Interviewer: What chemical problem does this site on adenosylmethionine decarboxylase from Actinomycetota pose for a nanobody?

Designer: It is a mostly helical surface where small nonpolar side chains lie among acidic and basic ones. A binder has to cover the nonpolar patches without burying charges that have no partner. Every structure and binding outcome here comes from computer models of the complex, and none is measured.

Interviewer: The target sequence is: MRLYAMDAWVRRPAVLTDVGTLRTSMYAAAEAGGATVVGEEFFVFPNGAVTGVLVLAQSHLSIHTWPELSLANVDLLSYGELRGDVVLRVLEERLDVERMNVTCIERAVG

The starting nanobody is: DVQLQASGGGSVQAGGSLRLSCVASQNIRSFDFVGWYRQVPGSQRERVALIVDDYIDYAGSVEGRFTISRDNAKNSIYLQMNNLKPEDSAVYYCRAFIRREYWGQGTQVTVSS

Predicted complex (target, then binder):
């Protein structure tokens, strides 16, 4: 399986404090990649930053936002037939990302 | 709440075509995603086709034969099914997500050899 780490700088930082939009964007991205969401947890910090996690069947998708830096840190553990590239592409488009870095690490399954 | 009404199912000979329709109860122009799923008795429901933003995805077993589309003005989602095979026989369900998931009631598709 693969761990994708995306650092995304967004054009409009207001999205990074909008937990509703972040949540629906993550659900749409997970579904586009072929995942089934089985749980969620989102936390909004006093400065508006959001930490969110979707529990996927046998994996996860997480986000940590830094509104003051116009930055989102996204982690995706991709397992089986999950299309990680599609997940990240949907997030890139929905968050209106200006630039990003993506690192992919192979993870052991056994 | 959003209600989805699926229609267009029926019986057809192998090689035939059907067009499924799914109408939403509200004029909602911004579904996060929409799709068609199918289920035969005793099996898990499987994804047939999905639209998420600009992405359209098909199950490998239907690629090239089925086409999903949507008409936002009519709040409708379509599945054009061509070159139907007996293994396509199933109950077909439409699905939409706007804040949470919603499912249509299903429409039966039966393909005879």
């Amino acid at each position: 399986m693969r761990l994708y780490a995306m650092d995304a700088w967004v054009r409009r930082p207001a999205v990074l404090t909008d937990v509703g939009t972040l949540r629906t964007s993550m659900y749409a991205a997970a579904e586009a990649g072929g995942a089934t969401v089985v749980g969620e947890e989102f936390f909004v910090f006093p400065n508006g930053a959001v930490t969110g996690v979707l529990v996927l069947a046998q994996s996860h998708l997480s986000i940590h936002t830094w509104p003051e830096l116009s930055l989102a840190n996204v982690d995706l553990l991709s397992y089986g037939e999950l299309r990680g590239d599609v997940v990240l592409r949907v997030l890139e488009e929905r968050l209106d990302v200006e630039r990003m870095n993506v690192t992919c690490i192979e993870r052991a399954v056994g | 709440d959003v209600q989805l009404q699926a229609s267009g199912g029926g019986s057809v000979q192998a090689g035939g075509s059907l067009r499924l329709s799914c109408v939403a109860s509200q004029n909602i122009r911004s579904f996060d995603f929409v799709g068609w799923y199918r289920q035969v008795p005793g099996s898990q429901r499987e994804r047939v086709a999905l639209i998420v933003d600009d992405y359209i995805d098909y199950a490998g077993s239907v690629e090239g034969r089925f086409t999903i589309s949507r008409d936002n003005a009519k709040n409708s989602i379509y599945l054009q099914m061509n070159n139907l095979k007996p293994e396509d026989s199933a109950v077909y369900y439409c699905r939409a997500f706007i804040r949470r998931e919603y499912w249509g009631q299903g429409t039966q598709v039966t393909v005879s050899s």

Numbering runs sequentially along each chain, with no antibody scheme. How does this first baseline sit?

Designer: The binder's framework Arg47 and CDR3 Arg95 form salt bridges with target Glu31, while its Asp32 in CDR1 and Asp53 in CDR2 pair with target Arg94. Binder Phe33, Leu50, Val52, Tyr55 and Phe97 supply nonpolar contact with the helices.

Interviewer: What happens with L50M+R95L?

Designer: Computed binding goes down sharply. In the baseline, Leu50 in CDR2 rests against target Glu31 and Arg95 balances its charge. Leucine cannot form that salt bridge, which may leave the acid poorly compensated, although Met50 could share the blame. The variant has no reliable pose to inspect.

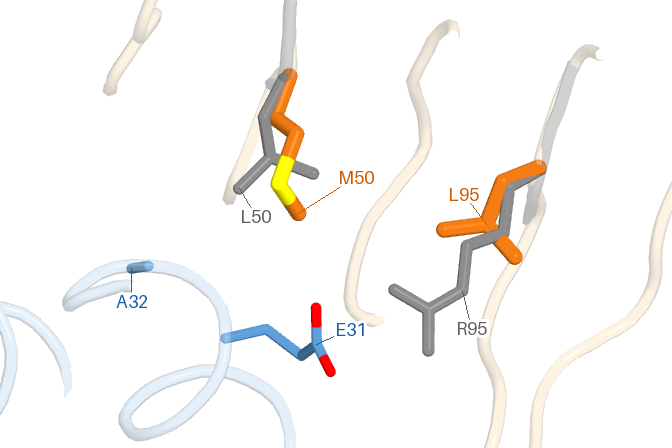
L50M+R95L is laid onto the earlier pose near target Glu31 and Ala32, with old side chains gray, new ones orange and target residues blue. Here and below, any dashes link polar atoms that lie close in one sampled model; the discussion ignores those that don't recur across predictions.

Interviewer: And I28V+S30R+I98V?

Designer: It ranks about level, so the baseline stays. Binder positions 28 and 30 in CDR1 and 98 in CDR3 make no lasting contact with the target before or after, which probably explains why even an added charge matters so little.

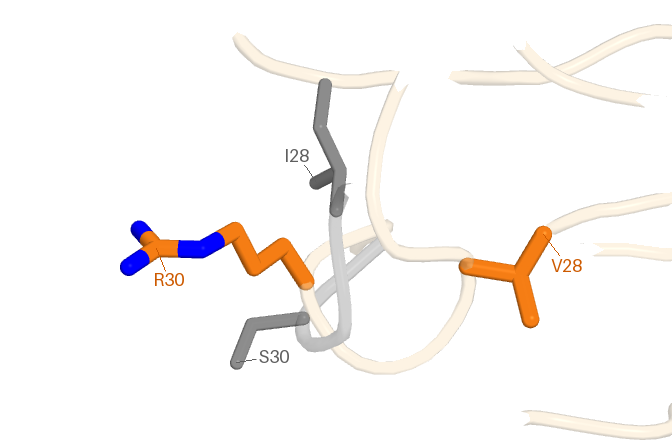
I28V+S30R is shown with the old binder laid onto the new pose and no target residue close enough to draw.

Interviewer: How does F33Y+V52A+D53N fare?

Designer: Predicted binding is much weaker. Binder Phe33 in CDR1 lies against target Ala28 and Glu31, Val52 in CDR2 covers Ala28 and Ala32, and Asp53 pairs with Arg94. The edits add a hydroxyl, shrink a nonpolar contact and remove a charge all at once. Any of these could explain why the model finds no convincing placement.

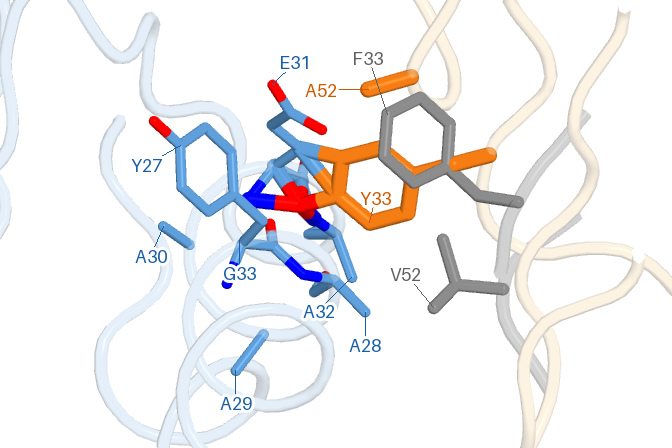
F33Y+V52A is shown beside target residues Tyr27 through Gly33.

Interviewer: What about R29S+R99G?

Designer: This variant ranks higher and becomes the baseline. Binder position 29 in CDR1 has no steady target contact either way. Position 99 in CDR3 hydrogen-bonds to target Arg23 through its backbone, so glycine keeps the bond. The contacts don't explain the gain, though shedding positive charge near a target arginine might help.

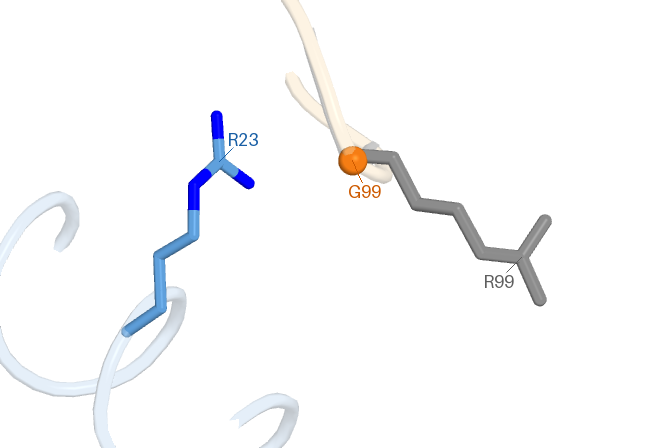
R99G is shown next to target Arg23.

Interviewer: What does F33L+R95K do?

Designer: Computed binding falls a long way, and the pose becomes uncertain. Both original binder residues meet target Glu31, Phe33 by packing and Arg95 by charge. Lysine keeps the charge with a different reach, while leucine gives up the flat ring. This pair alone cannot tell us which matters.

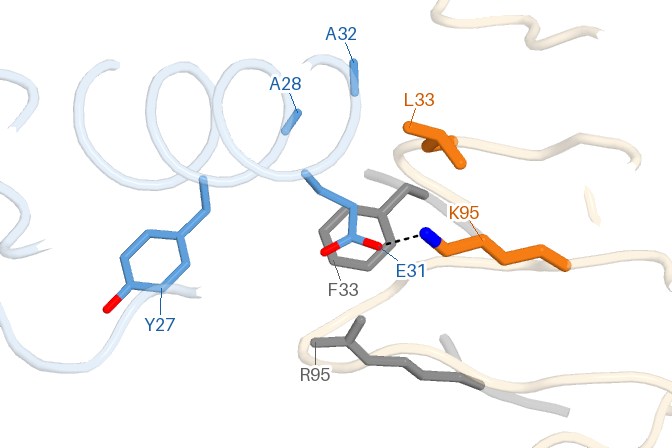
F33L+R95K is shown with target Tyr27, Ala28, Glu31 and Ala32.

Interviewer: And D32E+F33L+Y55L?

Designer: It ranks far lower, with no dependable pose. In this baseline, binder Asp32 touches target Thr24 and pairs with Arg94, and Tyr55 in CDR2 leans on target Val86. Glutamate preserves the charge, so I suspect the loss of the rings at 33 and 55, but nothing is isolated.

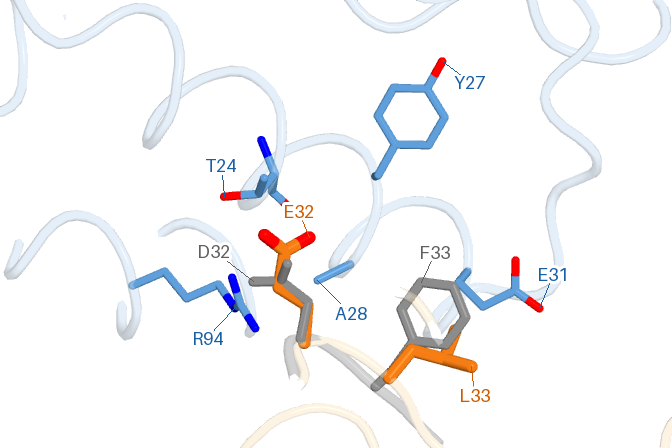
D32E+F33L is laid onto the earlier pose near target Thr24, Tyr27, Ala28, Glu31 and Arg94.

Interviewer: What comes of D32N+F97Y?

Designer: Predicted binding weakens greatly. Asparagine at binder position 32 cannot keep the salt bridge to target Arg94. Phe97 in CDR3 sits against target Tyr27, where an added hydroxyl might need a polar partner. Without a trustworthy pose, both remain possible causes.

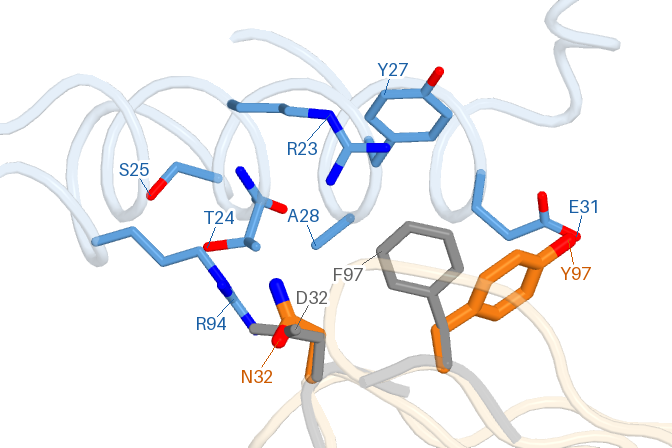
D32N+F97Y is placed on the earlier pose, with target Arg23, Thr24, Tyr27 and Arg94 among the residues drawn.

Interviewer: How about F33G+D57F+F97W?

Designer: Computed binding drops steeply, and no clear docking emerges. Glycine removes the binder side chain that lay against target Glu31 and loosens the backbone. Phenylalanine at 57 in CDR2 gives up a salt bridge with target Arg83, and tryptophan enlarges the ring facing Tyr27. Their effects cannot be separated here.

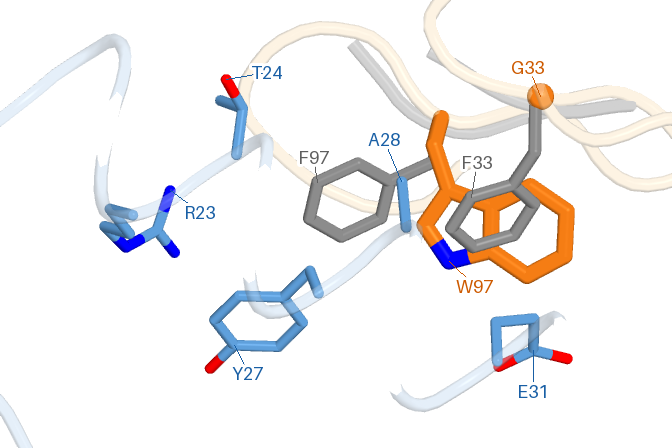
F33G+F97W is overlaid on the earlier pose near target Arg23, Thr24, Tyr27, Ala28 and Glu31.

Interviewer: And R95M+F97W?

Designer: That ranks far below the baseline and lacks a credible pose. Methionine is long like arginine but cannot form a salt bridge with target Glu31. Together with the earlier leucine variant, this suggests binder position 95 needs its charge, although the larger ring at 97 is not yet cleared.

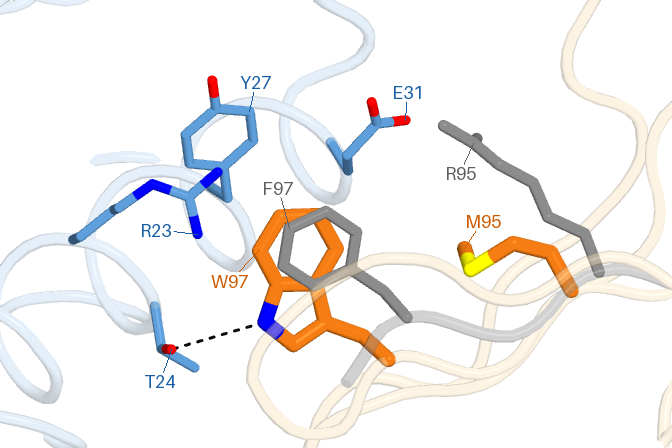
R95M+F97W is shown with target Arg23, Thr24, Tyr27 and Glu31.

Interviewer: Where does F33Y+Y55L+F97L land?

Designer: Predicted binding is far weaker. The binder's rings at 33, 55 and 97 contact target Glu31, Val86 and Tyr27 respectively. One becomes more polar and the others become leucines, which offer less flat surface. Poorer packing is a reasonable guess, but the model cannot position this variant with any certainty.

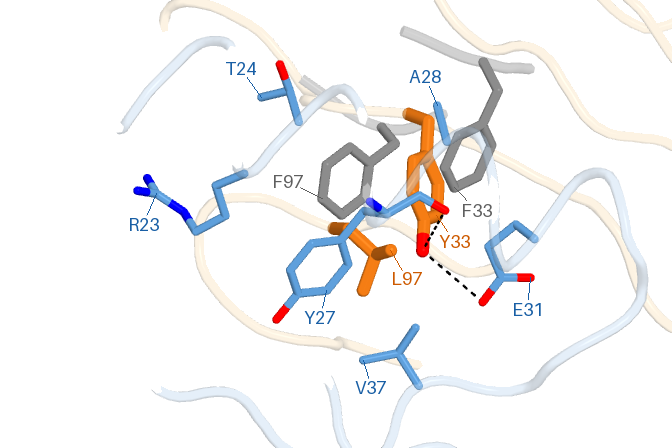
F33Y+F97L is shown near target Arg23, Thr24, Tyr27, Ala28, Glu31 and Val37.

Interviewer: What about S30N+I98L+E101D?

Designer: Computed binding goes up, and these edits are carried forward. Binder position 30 in CDR1 and positions 98 and 101 in CDR3 have no persistent target contact in either version. An effect on loop shape is possible, but the contacts offer no explanation.

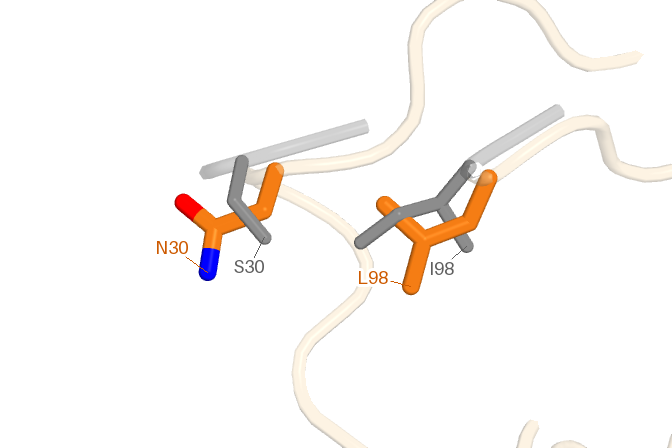
S30N+I98L is shown with no target residue near enough to draw.

Interviewer: How does L50A+R95K do?

Designer: It ranks higher, giving a new baseline. Binder Ala50 still touches target Glu31, and Lys95 keeps the salt bridge. The binder's framework Tyr37 now hydrogen-bonds to Glu31 too, and Tyr55 gains both packing and a hydrogen bond with target Glu93. Smaller side chains may let the surfaces settle together, though neither edit earns the credit alone. Since lysine can serve at 95, leucine at 33 looks the likelier problem in F33L+R95K.

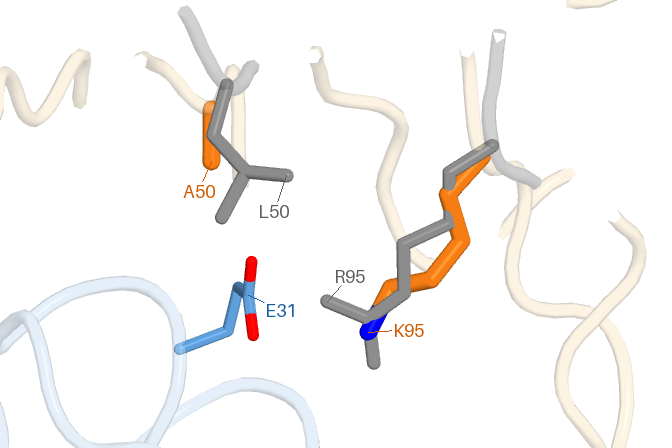
L50A+R95K is shown around target Glu31.

Interviewer: And D32E+D57N+F97W?

Designer: Predicted binding is stronger, so this becomes the baseline. Binder Glu32 keeps the salt bridge to target Arg94 and touches Thr24, while losing a backbone hydrogen bond to Arg94. Asn57 trades the salt bridge with target Arg83 for a hydrogen bond to the backbone of Ala32. Trp97 covers target Thr24 and Tyr27 as phenylalanine did here, and reaches Arg23 as well. Binder Arg47 also regains its salt bridge with Glu31 and bonds to the backbone of target Ala35.

Interviewer: Does that change how you read the earlier variants?

Designer: It shows that Glu32 and Trp97 can be accommodated, so their partner edits probably caused the earlier drops. The surrounding sequence has changed since then, however, and the present gain belongs to the set as a whole.

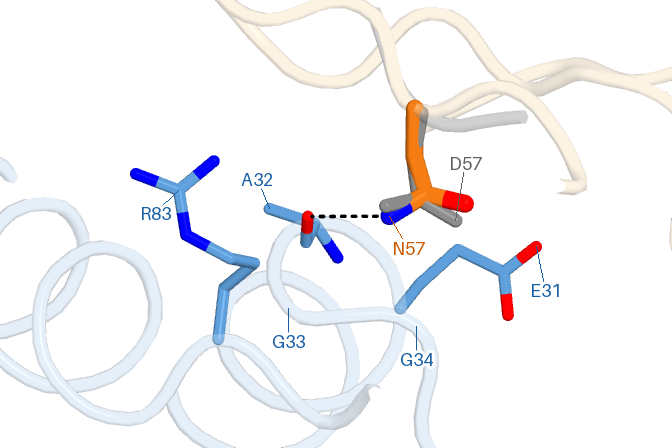
D57N is shown near target Glu31, Ala32, Gly33, Gly34 and Arg83.

Interviewer: What happens with A50L+G99K?

Designer: Computed binding goes down heavily, leaving no settled pose. Leucine may crowd the binder groups now gathered around target Glu31, and lysine puts a positive charge near target Arg23. Yet the starting design docks with Leu50 and Arg99, so any such penalty presumably depends on the other edits now in place.

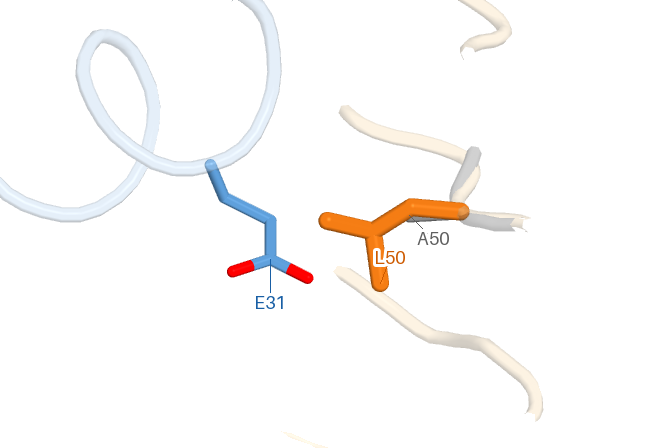
A50L is laid onto the earlier pose beside target Glu31.

Interviewer: And F33L+Y55W?

Designer: The variant ranks much lower and cannot be placed reliably. Binder Phe33 now spans target Tyr27, Ala28 and Glu31. Tyr55 lies along target Val86, Arg89, Val90 and Glu93, and hydrogen-bonds to that glutamate. Leucine would likely cover less of the first patch, while tryptophan is bulkier than tyrosine and lacks its hydroxyl.

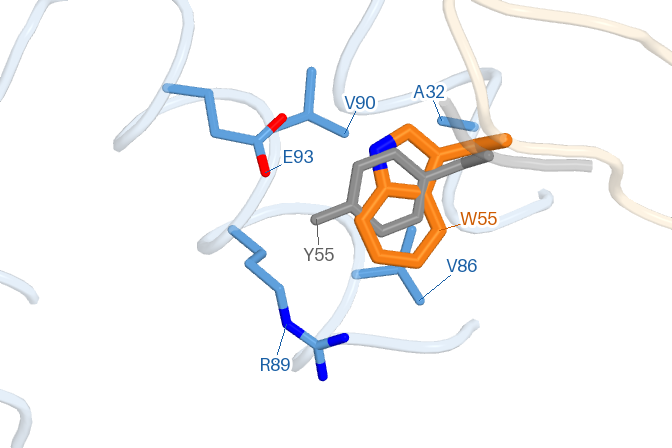
Y55W is shown with target Ala32, Val86, Arg89, Val90 and Glu93.

Interviewer: What is the result for A50G+Y55F?

Designer: Predicted binding is a great deal weaker. Each edit removes only a small group from the binder: the methyl that touches target Glu31, and the hydroxyl that can bond to Glu93. Glycine may also make CDR2 more flexible. The pose is too uncertain to say which loss counts more.

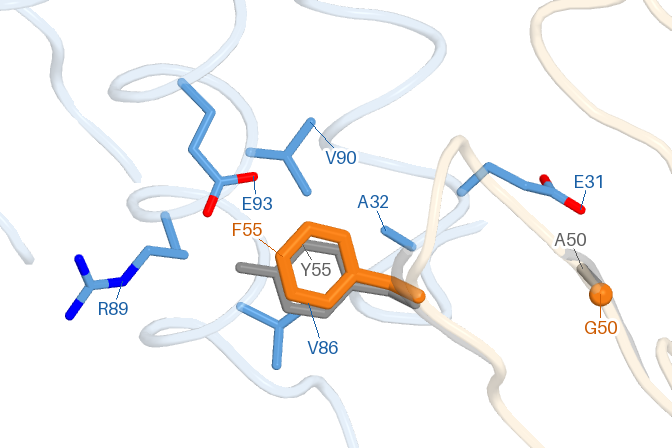
A50G+Y55F is overlaid on the earlier pose near target Glu31, Ala32, Val86, Arg89, Val90 and Glu93.

Interviewer: How does F33N+Y55L+G99A compare?

Designer: Computed binding falls sharply, with no well-defined complex. Binder position 33 swaps a nonpolar ring for a small amide, and position 55 loses both ring and hydroxyl. Alanine at 99 could in principle keep the backbone bond to target Arg23, so the aromatic losses seem the likelier causes.

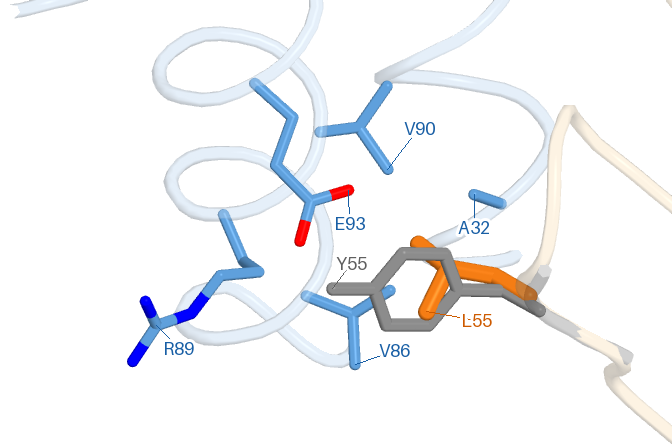
Y55L is placed on the earlier pose beside target Ala32, Val86, Arg89, Val90 and Glu93.

Interviewer: What about V52D+Y55L+N57G?

Designer: It ranks well below the baseline. Binder Val52 nestles against target Ala28, Glu31 and Ala32, so aspartate would put a negative charge between nonpolar groups and beside another acid. Leu55 cannot make tyrosine's hydrogen bond to target Glu93, and Gly57 lacks the amide that reaches the Ala32 backbone. These are inferences from the baseline, since the variant has no secure pose.

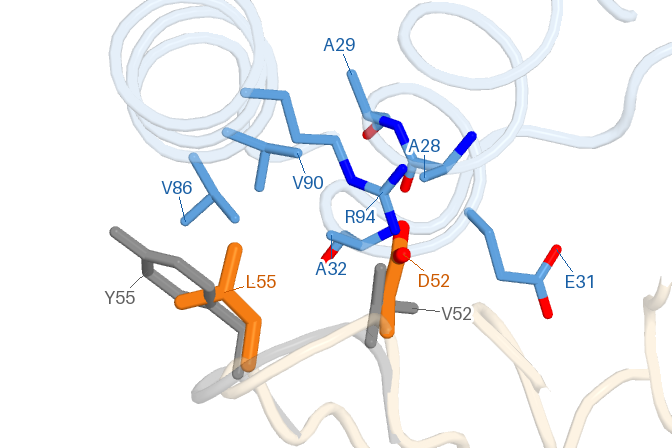
V52D+Y55L is laid onto the earlier pose near target Ala28, Glu31, Ala32, Val86, Val90 and Arg94.

Interviewer: And D53Y+Y55F+N57Q?

Designer: Predicted binding is much weaker, and the docking is unresolved. Tyrosine at binder position 53 gives up the salt bridge with target Arg94, Phe55 lacks the hydroxyl for Glu93, and the longer Gln57 may overshoot the Ala32 backbone. Each disturbs a polar contact of CDR2, so no single edit can be blamed.

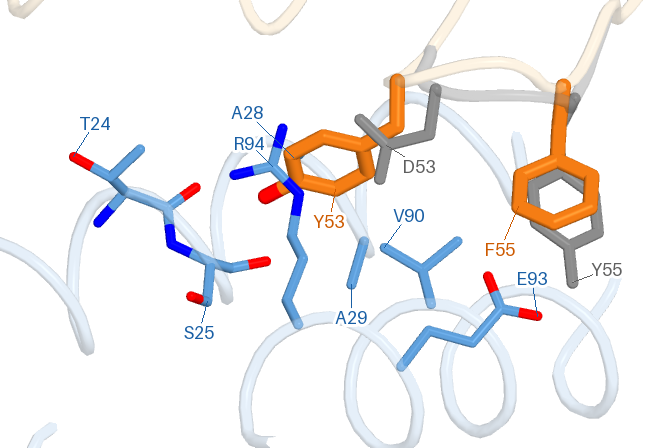
D53Y+Y55F is overlaid on the earlier pose, with target Ala28, Val90, Glu93 and Arg94 among the residues drawn.

Interviewer: Which design is best overall?

Designer: The one carrying R29S+S30N+D32E+L50A+D57N+R95K+F97W+I98L+G99 in place of arginine, that is R99G, along with E101D. It ranks far higher than the start, and its interface is predicted with confidence.

Its sequence is: DVQLQASGGGSVQAGGSLRLSCVASQNISNFEFVGWYRQVPGSQRERVAAIVDDYINYAGSVEGRFTISRDNAKNSIYLQMNNLKPEDSAVYYCKAWLGRDYWGQGTQVTVSS

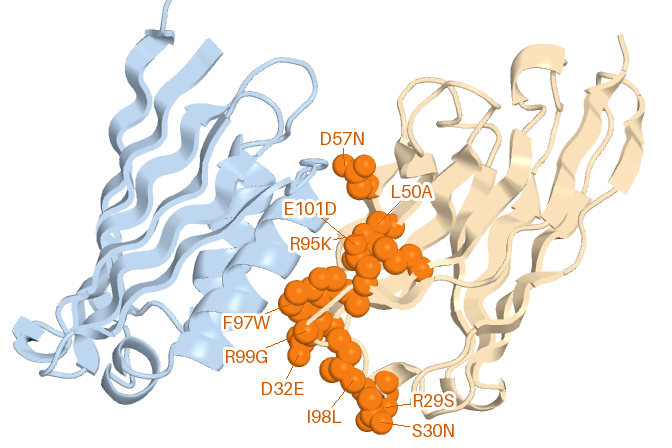
The whole final complex has the target in pale blue and the binder in pale orange, with side chains that differ from the start as orange spheres.

Interviewer: So what does this target want from a binder?

Designer: The predictions favor surrounding target Glu31 with partners: positive charges at binder positions 47 and 95, a hydrogen bond from Tyr37, and a small alanine at 50 alongside Lys95. They favor acids at binder positions 32 and 53 for target Arg94. Asn57 and Arg47 bond to the target backbone where the helix gives way to a loop, and Gly99 meets target Arg23 through its own backbone.

For packing, they favor binder Phe33 and Val52 over the patch around target Ala28, Trp97 across Arg23, Thr24 and Tyr27, and Tyr55 along the helix from Val86 to Glu93.

They argue against neutralizing binder positions 32, 53 or 95, shrinking or charging Val52, and replacing Phe33 or Tyr55, even with similar residues. Every variant that does so ranks far lower, but each carries several edits, so the warning is firmer for those combinations than for any single position.